# Mutating a minibinder against an Aphanomyces peptidylprolyl isomerase

The target, a peptidylprolyl isomerase from Aphanomyces, or possibly one domain of it: MSERMAAAKDESFVAVKVQLAARWKDMGNASFKAKEFRRAMAHYEQGLRLLEVPPSCTYSPDELASVGPVAATLHVNIAACLLNGATFQNRACVDHCTKAIQYDPLNVKARYRRSQAYMKDKEFTLAKQDLADALRMDPSNGTLRACIVILVVNTL

The starting binder, 68 residues long: MKKKIRRKLLKFLIEQDKRSAKNFQRIEKNEGKTRSGRRKMKRFRKKETKQYWKDLRKLPKDVKKYFR

Folding the sequences together gives this model.
Amino acid sequence: MSERMAAAKDESFVAVKVQLAARWKDMGNASFKAKEFRRAMAHYEQGLRLLEVPPSCTYSPDELASVGPVAATLHVNIAACLLNGATFQNRACVDHCTKAIQYDPLNVKARYRRSQAYMKDKEFTLAKQDLADALRMDPSNGTLRACIVILVVNTL
Amino acid sequence: MKKKIRRKLLKFLIEQDKRSAKNFQRIEKNEGKTRSGRRKMKRFRKKETKQYWKDLRKLPKDVKKYFR
Repeated sequence: MSERMAAAKDESFVAVKVQLAARWKDMGNASFKAKEFRRAMAHYEQGLRLLEVPPSCTYSPDELASVGPVAATLHVNIAACLLNGATFQNRACVDHCTKAIQYDPLNVKARYRRSQAYMKDKEFTLAKQDLADALRMDPSNGTLRACIVILVVNTL
Repeated sequence: MKKKIRRKLLKFLIEQDKRSAKNFQRIEKNEGKTRSGRRKMKRFRKKETKQYWKDLRKLPKDVKKYFR
């Protein structure tokens, strides 16, 4: 593995990116609580912009560990906005959940929300896979268990 | 990392966020009321990303190498 990022030991730089992105997340959450899902999504997208790197650059593994949780949360929250919006876009919702999972492979919310988008597209096999994975990660989750049961019954 | 370089990087990030926030508020206030507002916000984000990289390229070489 290349050590291109080994000289970049400045956790404060990545920490400031994360801190600013989290402030955009908080502003988006305020809009989300007010059911202004379009405004909420726009705020979340500004948070993601702060986490972007130029095409020729990548985060080191340590930097990804710092960035990943907030990036995944921003993507999951955008997916929630898309699921609740008047102009629901299933493909965009799936894409954001998929990116959240790439940043945080154990993200239960991302898999649950992706399954909701898959169910609306009648992609029931993919929805079952996501719910099963989510339940494996959070076995005592009653909502996930209920969703799997309902999905199995409705696809008999 | 040198403290001087860290201050330049933090200043750059803060100023980029301030510019984005100011432009965001203006566009949301004036354009968010129409069905085309989603398209204008998407275009704004694309323009802000391009401007961010243009401003990044203007930074001194010793600062620029810490951006990824």

The site is mostly helical. On the target, Phe13, Val16, Leu20 and Trp24 offer hydrophobic surface, while Arg38, Arg39, Glu45, Gln46 and Arg49 offer charges and hydrogen bonds. All structures and effects on binding here are computed, and none is measured.

Each mutant is built on, and compared with, the best design so far, which we call the template. Mutations are always in the binder. Our first template, the starting sequence, has no reliably modelled position on the target.

## Asp17 to phenylalanine

Is phenylalanine in place of Asp17 something I'd regret ordering, binding-wise? Probably; predicted binding gets worse. The mutation swaps a small acid in the first helix for an aromatic ring, but neither version docks convincingly, so contacts cannot tell us why. The template stays.

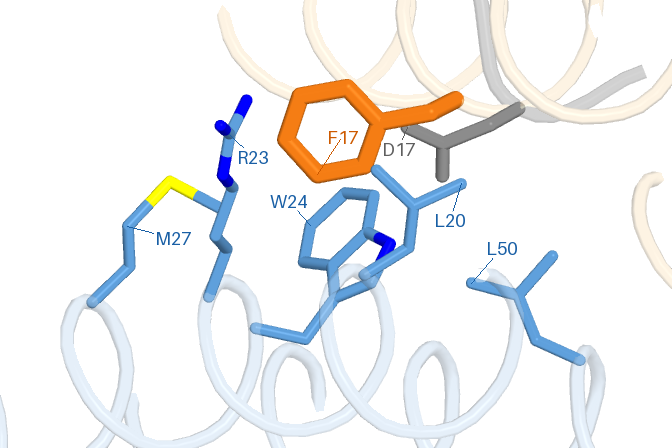
Phenylalanine in place of Asp17 near the target's Leu20, Arg23 and Trp24, with the old side chain gray, the new one orange and target residues blue. These views use one predicted model apiece and draw its polar contacts as dashes; the text counts only contacts that most of the models share.

## Lys33 and Arg38 to aspartate

Is binding diminished with aspartates in place of both Lys33 and Arg38? No; it is predicted to be enhanced, and a credible pose appears. Asp33, in the loop between the helices, lies against the target's Glu36 and Arg38 and hydrogen-bonds to the backbone of the target's Arg38 and Arg39. The binder's Asp38, in the second helix, also meets the target's Arg38.

Trading two positive charges for two negative ones plausibly suits this arginine-rich patch, though we cannot divide the credit. This mutant becomes the template.

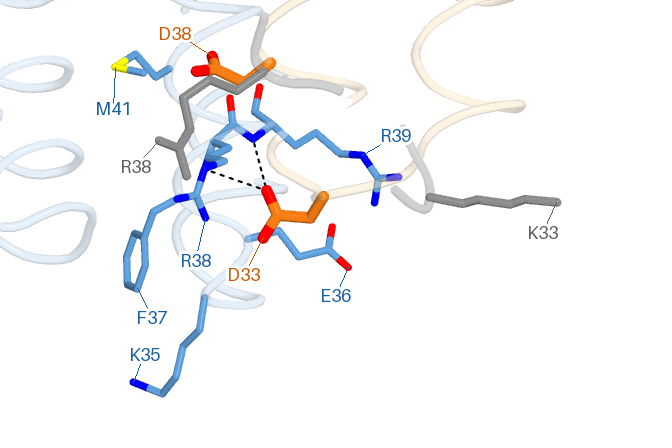
Aspartates in place of Lys33 and Arg38 near the target's Glu36, Arg38 and Arg39, with the old binder laid onto the new pose.

## Ala21 to glutamate, Glu28 to phenylalanine, Phe67 to leucine

Are glutamate in place of Ala21, phenylalanine in place of Glu28 and leucine in place of Phe67 expected to increase affinity? No; little change is expected. Glu21 keeps contact with the target's Trp24 and adds salt bridges to its Arg4 and Arg23. Phe28 rests on the target's Arg39 and Ala42, but gives up a salt bridge to that arginine and a hydrogen bond to its His43. Leu67, in the tail, still touches the target's Phe13. Gains and losses may cancel, and we keep the template.

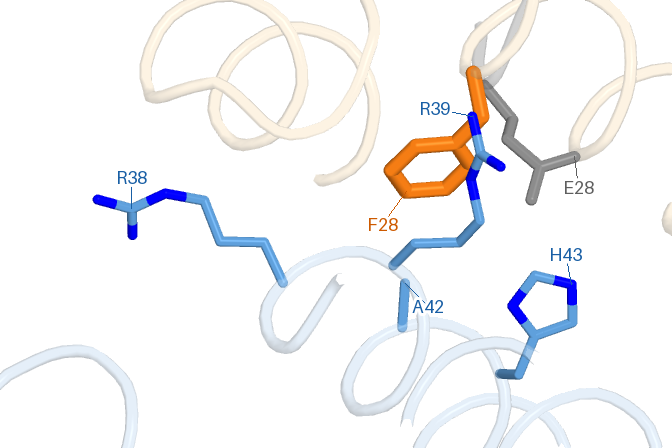
Phenylalanine in place of Glu28, with the target's Arg39, Ala42 and His43.

## Glu31 to methionine

Would I regret ordering methionine in place of Glu31? No, it improves predicted binding. The loop glutamate has no lasting contact, and methionine only grazes the target's Arg38 and Arg39. The benefit may be indirect: the binder's Asp33 gains a salt bridge to the target's Arg38, although Leu9 and Leu10 slip off the target's Phe13. We carry Met31 forward.

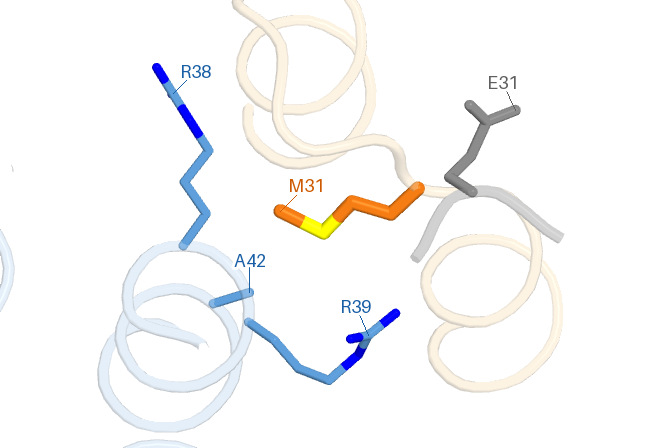
Methionine in place of Glu31, with the target's Arg38, Arg39 and Ala42.

## Asp17 to phenylalanine, with Met31 present

Is binding diminished by phenylalanine in place of Asp17 on this template? No, it is predicted to stay about the same. Asp17 touches the target's Leu20 and hydrogen-bonds to its Trp24. Phe17 instead lies on the target's Val16, Lys17, Leu20 and Leu50, and the binder adopts a different pose. Hydrophobic contact may make up for the lost bond in that arrangement. Asp17 stays.

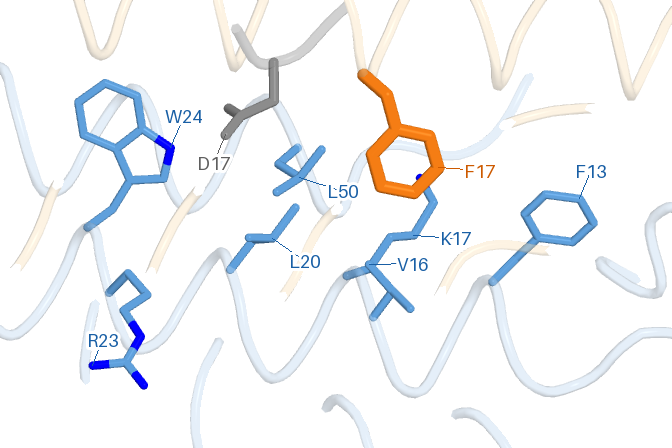
Phenylalanine in place of Asp17, with the target's Val16, Lys17, Leu20, Trp24 and Leu50.

## Ala21 to serine, Phe24 to leucine

Should we expect higher affinity with serine in place of Ala21 and leucine in place of Phe24? No; a decrease is expected. Serine touches the target's Trp24, as alanine does. Phe24, also in the first helix, spans the target's Trp24, Ala42, His43 and Gln46, whereas leucine reaches only the tryptophan and histidine. A poorer fit by the smaller side chain is a likely cause, though the mutations come together. Neither is kept.

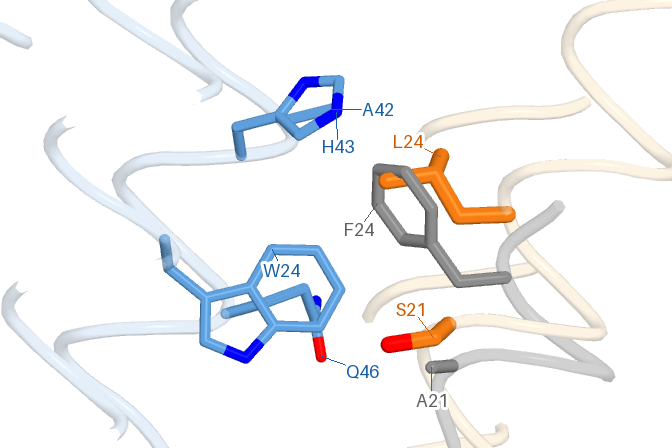
Leucine in place of Phe24 and serine in place of Ala21, with the target's Trp24, Ala42, His43 and Gln46.

## Asp17 to glutamine, Gln25 to lysine, Phe67 to methionine

Would I regret ordering glutamine in place of Asp17, lysine in place of Gln25 and methionine in place of Phe67? Probably; modelled binding gets worse. Gln17 touches the target's Trp24 without the hydrogen bond, and Met67 loses the phenylalanine's contact with the target's Phe13. Position 25 has no stable partner either way. Either loss could matter, and the template stands.

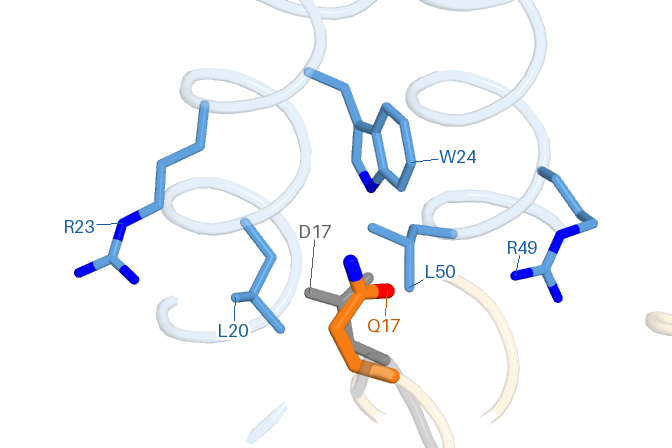
Glutamine in place of Asp17, with the target's Leu20, Arg23 and Trp24.

## Met41 to arginine

Is binding diminished with arginine in place of Met41? Yes, it is predicted to fall sharply. Both side chains reach from the second helix to the target's Ala42, but arginine finds no acidic partner. The binder's Ser20, Glu48 and Trp53 also lose contacts. An unpaired charge near the target's arginines may unsettle the interface. The template keeps Met41.

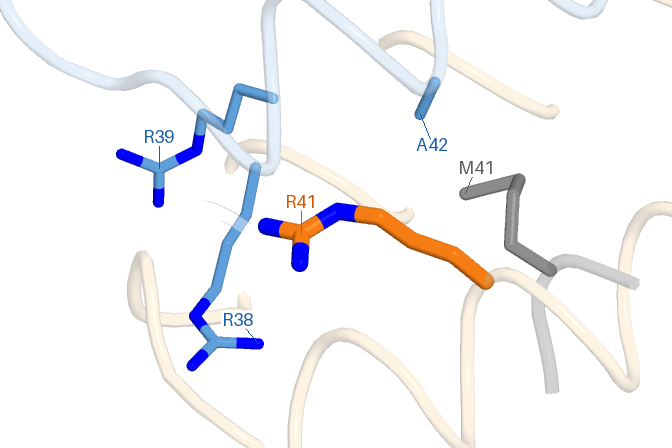
Arginine in place of Met41, with the target's Arg38, Arg39 and Ala42.

## Leu13 to phenylalanine, Ser20 to proline, Arg35 to lysine

Are phenylalanine in place of Leu13, proline in place of Ser20 and lysine in place of Arg35 expected to increase affinity? No; a large decrease is expected. Leu13 nestles among the target's Phe13, Val16, Lys17 and Leu20, and its replacement keeps only the lysine. Proline forfeits Ser20's hydrogen bonds to the target's Gln46 and Arg49, and tends to disrupt helices. Position 35 loses only a glancing contact. The first two are the likelier causes, but all three are dropped.

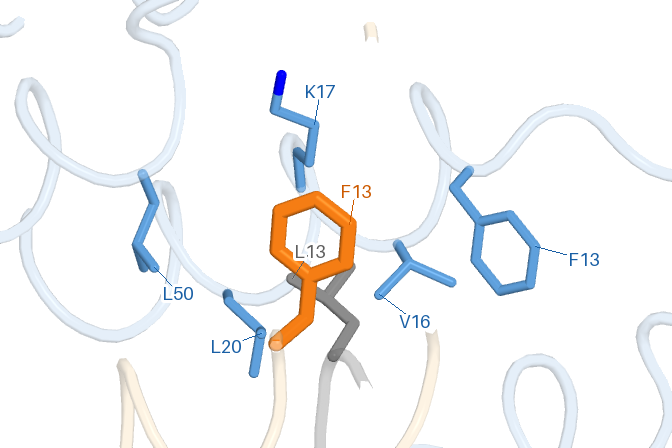
Phenylalanine in place of Leu13, with the target's Phe13, Val16, Lys17 and Leu20.

## Glu28 to glycine, Arg35 to lysine, Met41 to arginine

Would I regret ordering glycine in place of Glu28, lysine in place of Arg35 and arginine in place of Met41? No, predicted binding improves greatly. Gly28 surrenders a salt bridge to the target's Arg39, and Lys35 merely brushes its Thr87. But Arg41 now lies along the target's Arg38, Met41, Ala42 and Glu45, forming a salt bridge with the glutamate despite the like charge nearby. The binder's Leu9 and Leu10 return to the target's Phe13.

Arg41 alone fares badly on the same template, so its company matters. Perhaps removing the side chain at 28 lets the binder shift until the arginine can pair, but we cannot separate that from the effect of Lys35. All three enter the template.

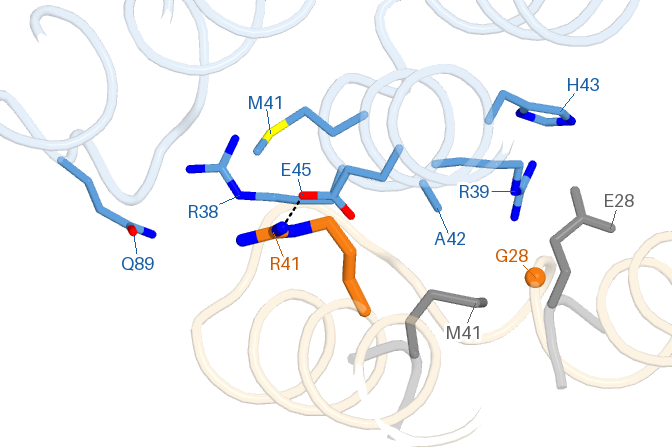
Arginine in place of Met41 and glycine in place of Glu28, with the target's Arg38, Arg39, Ala42 and Glu45.

## Lys18 to serine, Arg68 to methionine

Is binding diminished with serine in place of Lys18 and methionine in place of Arg68? Yes, by prediction it is. Position 18 has no regular contact before or after. The terminal Arg68, however, forms a salt bridge with the target's Glu63, rests on its Tyr59 and hydrogen-bonds with its Lys17 and Thr58. Methionine replaces all that with a backbone hydrogen bond to the target's Ser56, which probably loosens the tail. We keep the template.

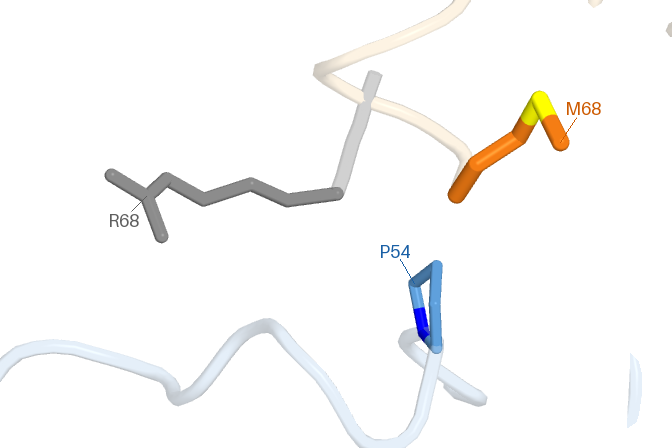
Methionine in place of Arg68 near the target's Pro54, with the old binder laid onto the new pose.

## Ala21 to serine

Is serine in place of Ala21 expected to increase affinity? No; essentially no change is expected. Contact with the target's Trp24 becomes lighter, apparently at little cost. This points toward Leu24 as the problem in the earlier pair, although the template has since changed. Ala21 stays.

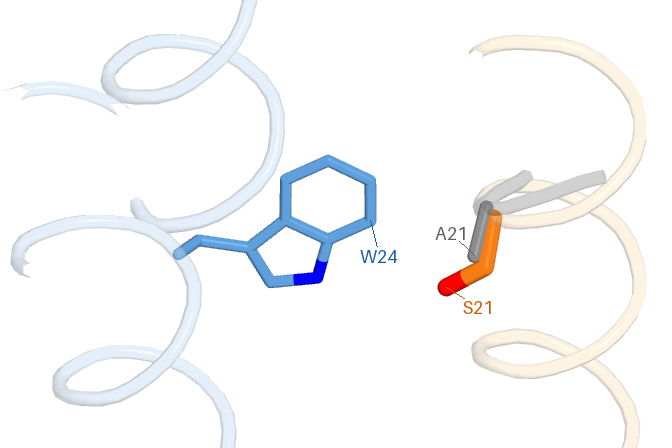
Serine in place of Ala21, beside the target's Trp24.

## Asp17 to phenylalanine, with Arg41 present

Would I now regret ordering phenylalanine in place of Asp17? Probably; predicted binding gets much worse. The ring touches the target's Leu20, Arg23, Trp24 and Met27, but cannot hydrogen-bond to the tryptophan. The binder's Leu13 also leaves the target's Leu20, and its Arg45 switches from the target's Glu45 to Glu52. Bulk that an earlier template tolerates by changing pose seems to disturb this one. We retain Asp17.

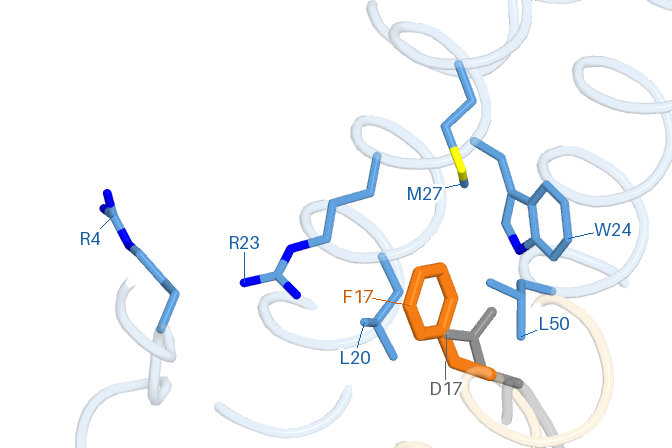
Phenylalanine in place of Asp17, with the target's Leu20, Arg23, Trp24 and Met27.

## Ser20 to isoleucine

Is binding diminished with isoleucine in place of Ser20? Yes, severely in the prediction. Serine hydrogen-bonds to the target's Arg49, while the mutant has no trustworthy pose at all. A branched hydrocarbon cannot make that side-chain bond and may crowd this polar spot. The template is unchanged.

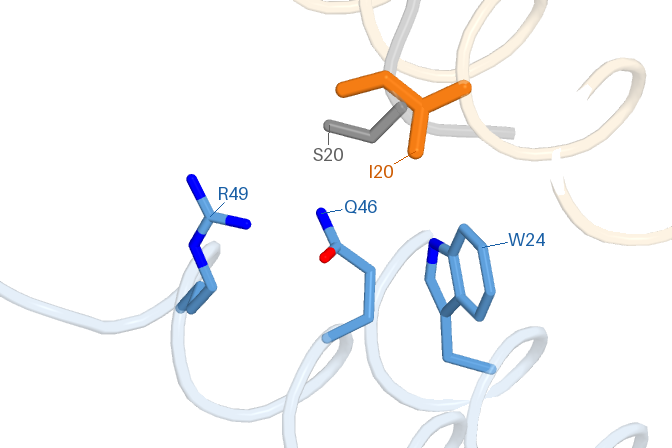
Isoleucine in place of Ser20, with the target's Trp24, Gln46 and Arg49.

## Ile14 to lysine, Ser20 to isoleucine

Are lysine in place of Ile14 and isoleucine in place of Ser20 expected to increase affinity? No; a steep decrease is expected. In the template, Ile14 touches the target's Met5, but the mutant again fails to settle into a pose. Ile20 does that by itself, so we learn only that Lys14 does not rescue it. Neither is kept.

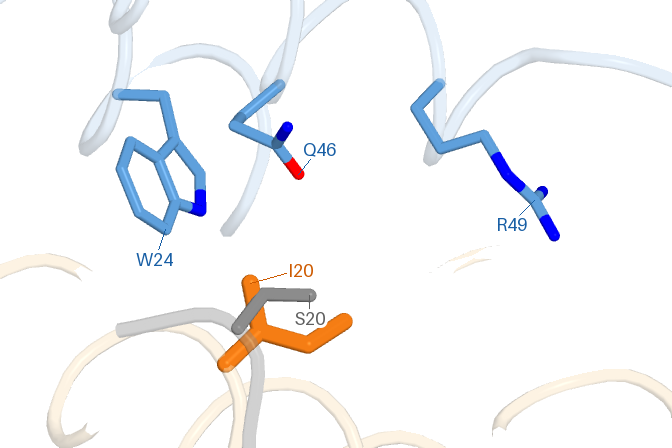
Isoleucine in place of Ser20 in the double mutant, with the target's Trp24, Gln46 and Arg49.

## Leu10 to alanine, Glu48 to serine, Arg68 to valine

Would I regret ordering alanine in place of Leu10, serine in place of Glu48 and valine in place of Arg68? Probably; computed binding gets far worse. Ala10 keeps the target's Val16 but loses its Phe13. Ser48 trades contact with the target's Gln46 for a backbone hydrogen bond to its Arg49. Val68 loses the arginine's whole network and only skims the target's Pro54 and Ser56. Shortening three contacting side chains plausibly costs grip in several places, and the template stays.

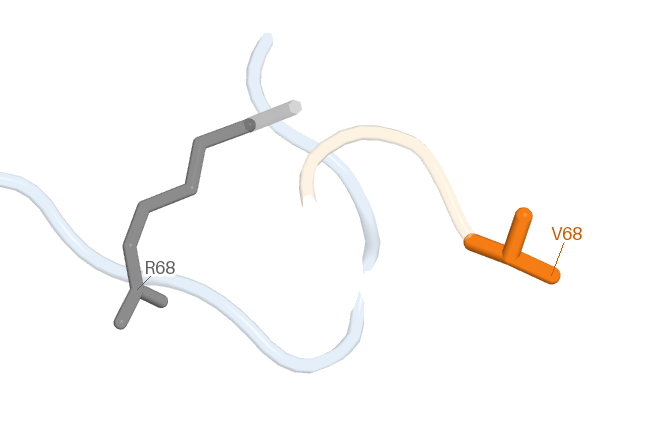
Valine in place of Arg68, with the old binder laid onto the new pose and no target residue close enough to be drawn.

## What this target wants

The best design carries Gly28, Met31, Asp33, Lys35, Asp38 and Arg41. It has a confidently modelled interface and is predicted to bind far better than the start.

Its sequence: MKKKIRRKLLKFLIEQDKRSAKNFQRIGKNMGDTKSGDRKRKRFRKKETKQYWKDLRKLPKDVKKYFR

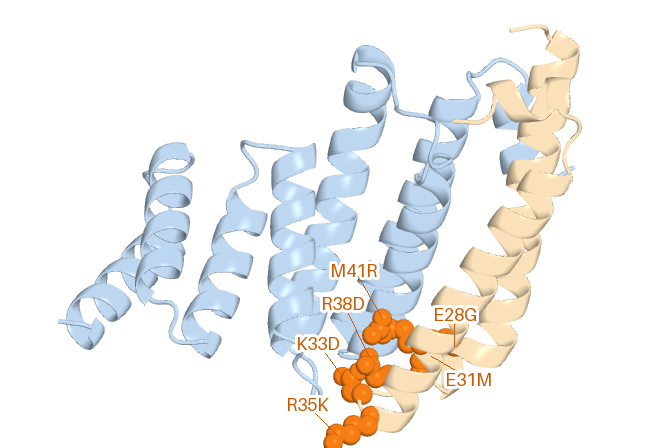
The final complex, with the target pale blue, the binder pale orange and side chains that differ from the start as orange spheres.

Along the binder's first helix, the predictions favor leucines at 10 and 13 against the target's Phe13 and Val16, and an aromatic ring at 24 beside its Trp24 and His43. Between them, they favor small hydrogen-bonding side chains: Asp17 for the target's Trp24 and Ser20 for its Arg49. Position 21 accepts alanine or serine.

From the loop into the second helix, they favor methionine at 31 and aspartates at 33 and 38, facing the region around the target's Arg38. Arginine at 41 pairs with the target's Glu45, but is favored only in the company of Gly28 and Lys35. At the tail, the models favor keeping Arg68 within reach of the target's Glu63.

The predictions argue against isoleucine or proline at 20, phenylalanine at 17 in the final pose, and an unpaired positive charge at 41. Less directly, because the evidence comes from combined mutations, they also argue against shrinking the side chains at 10 and 24 or removing the charge at 68.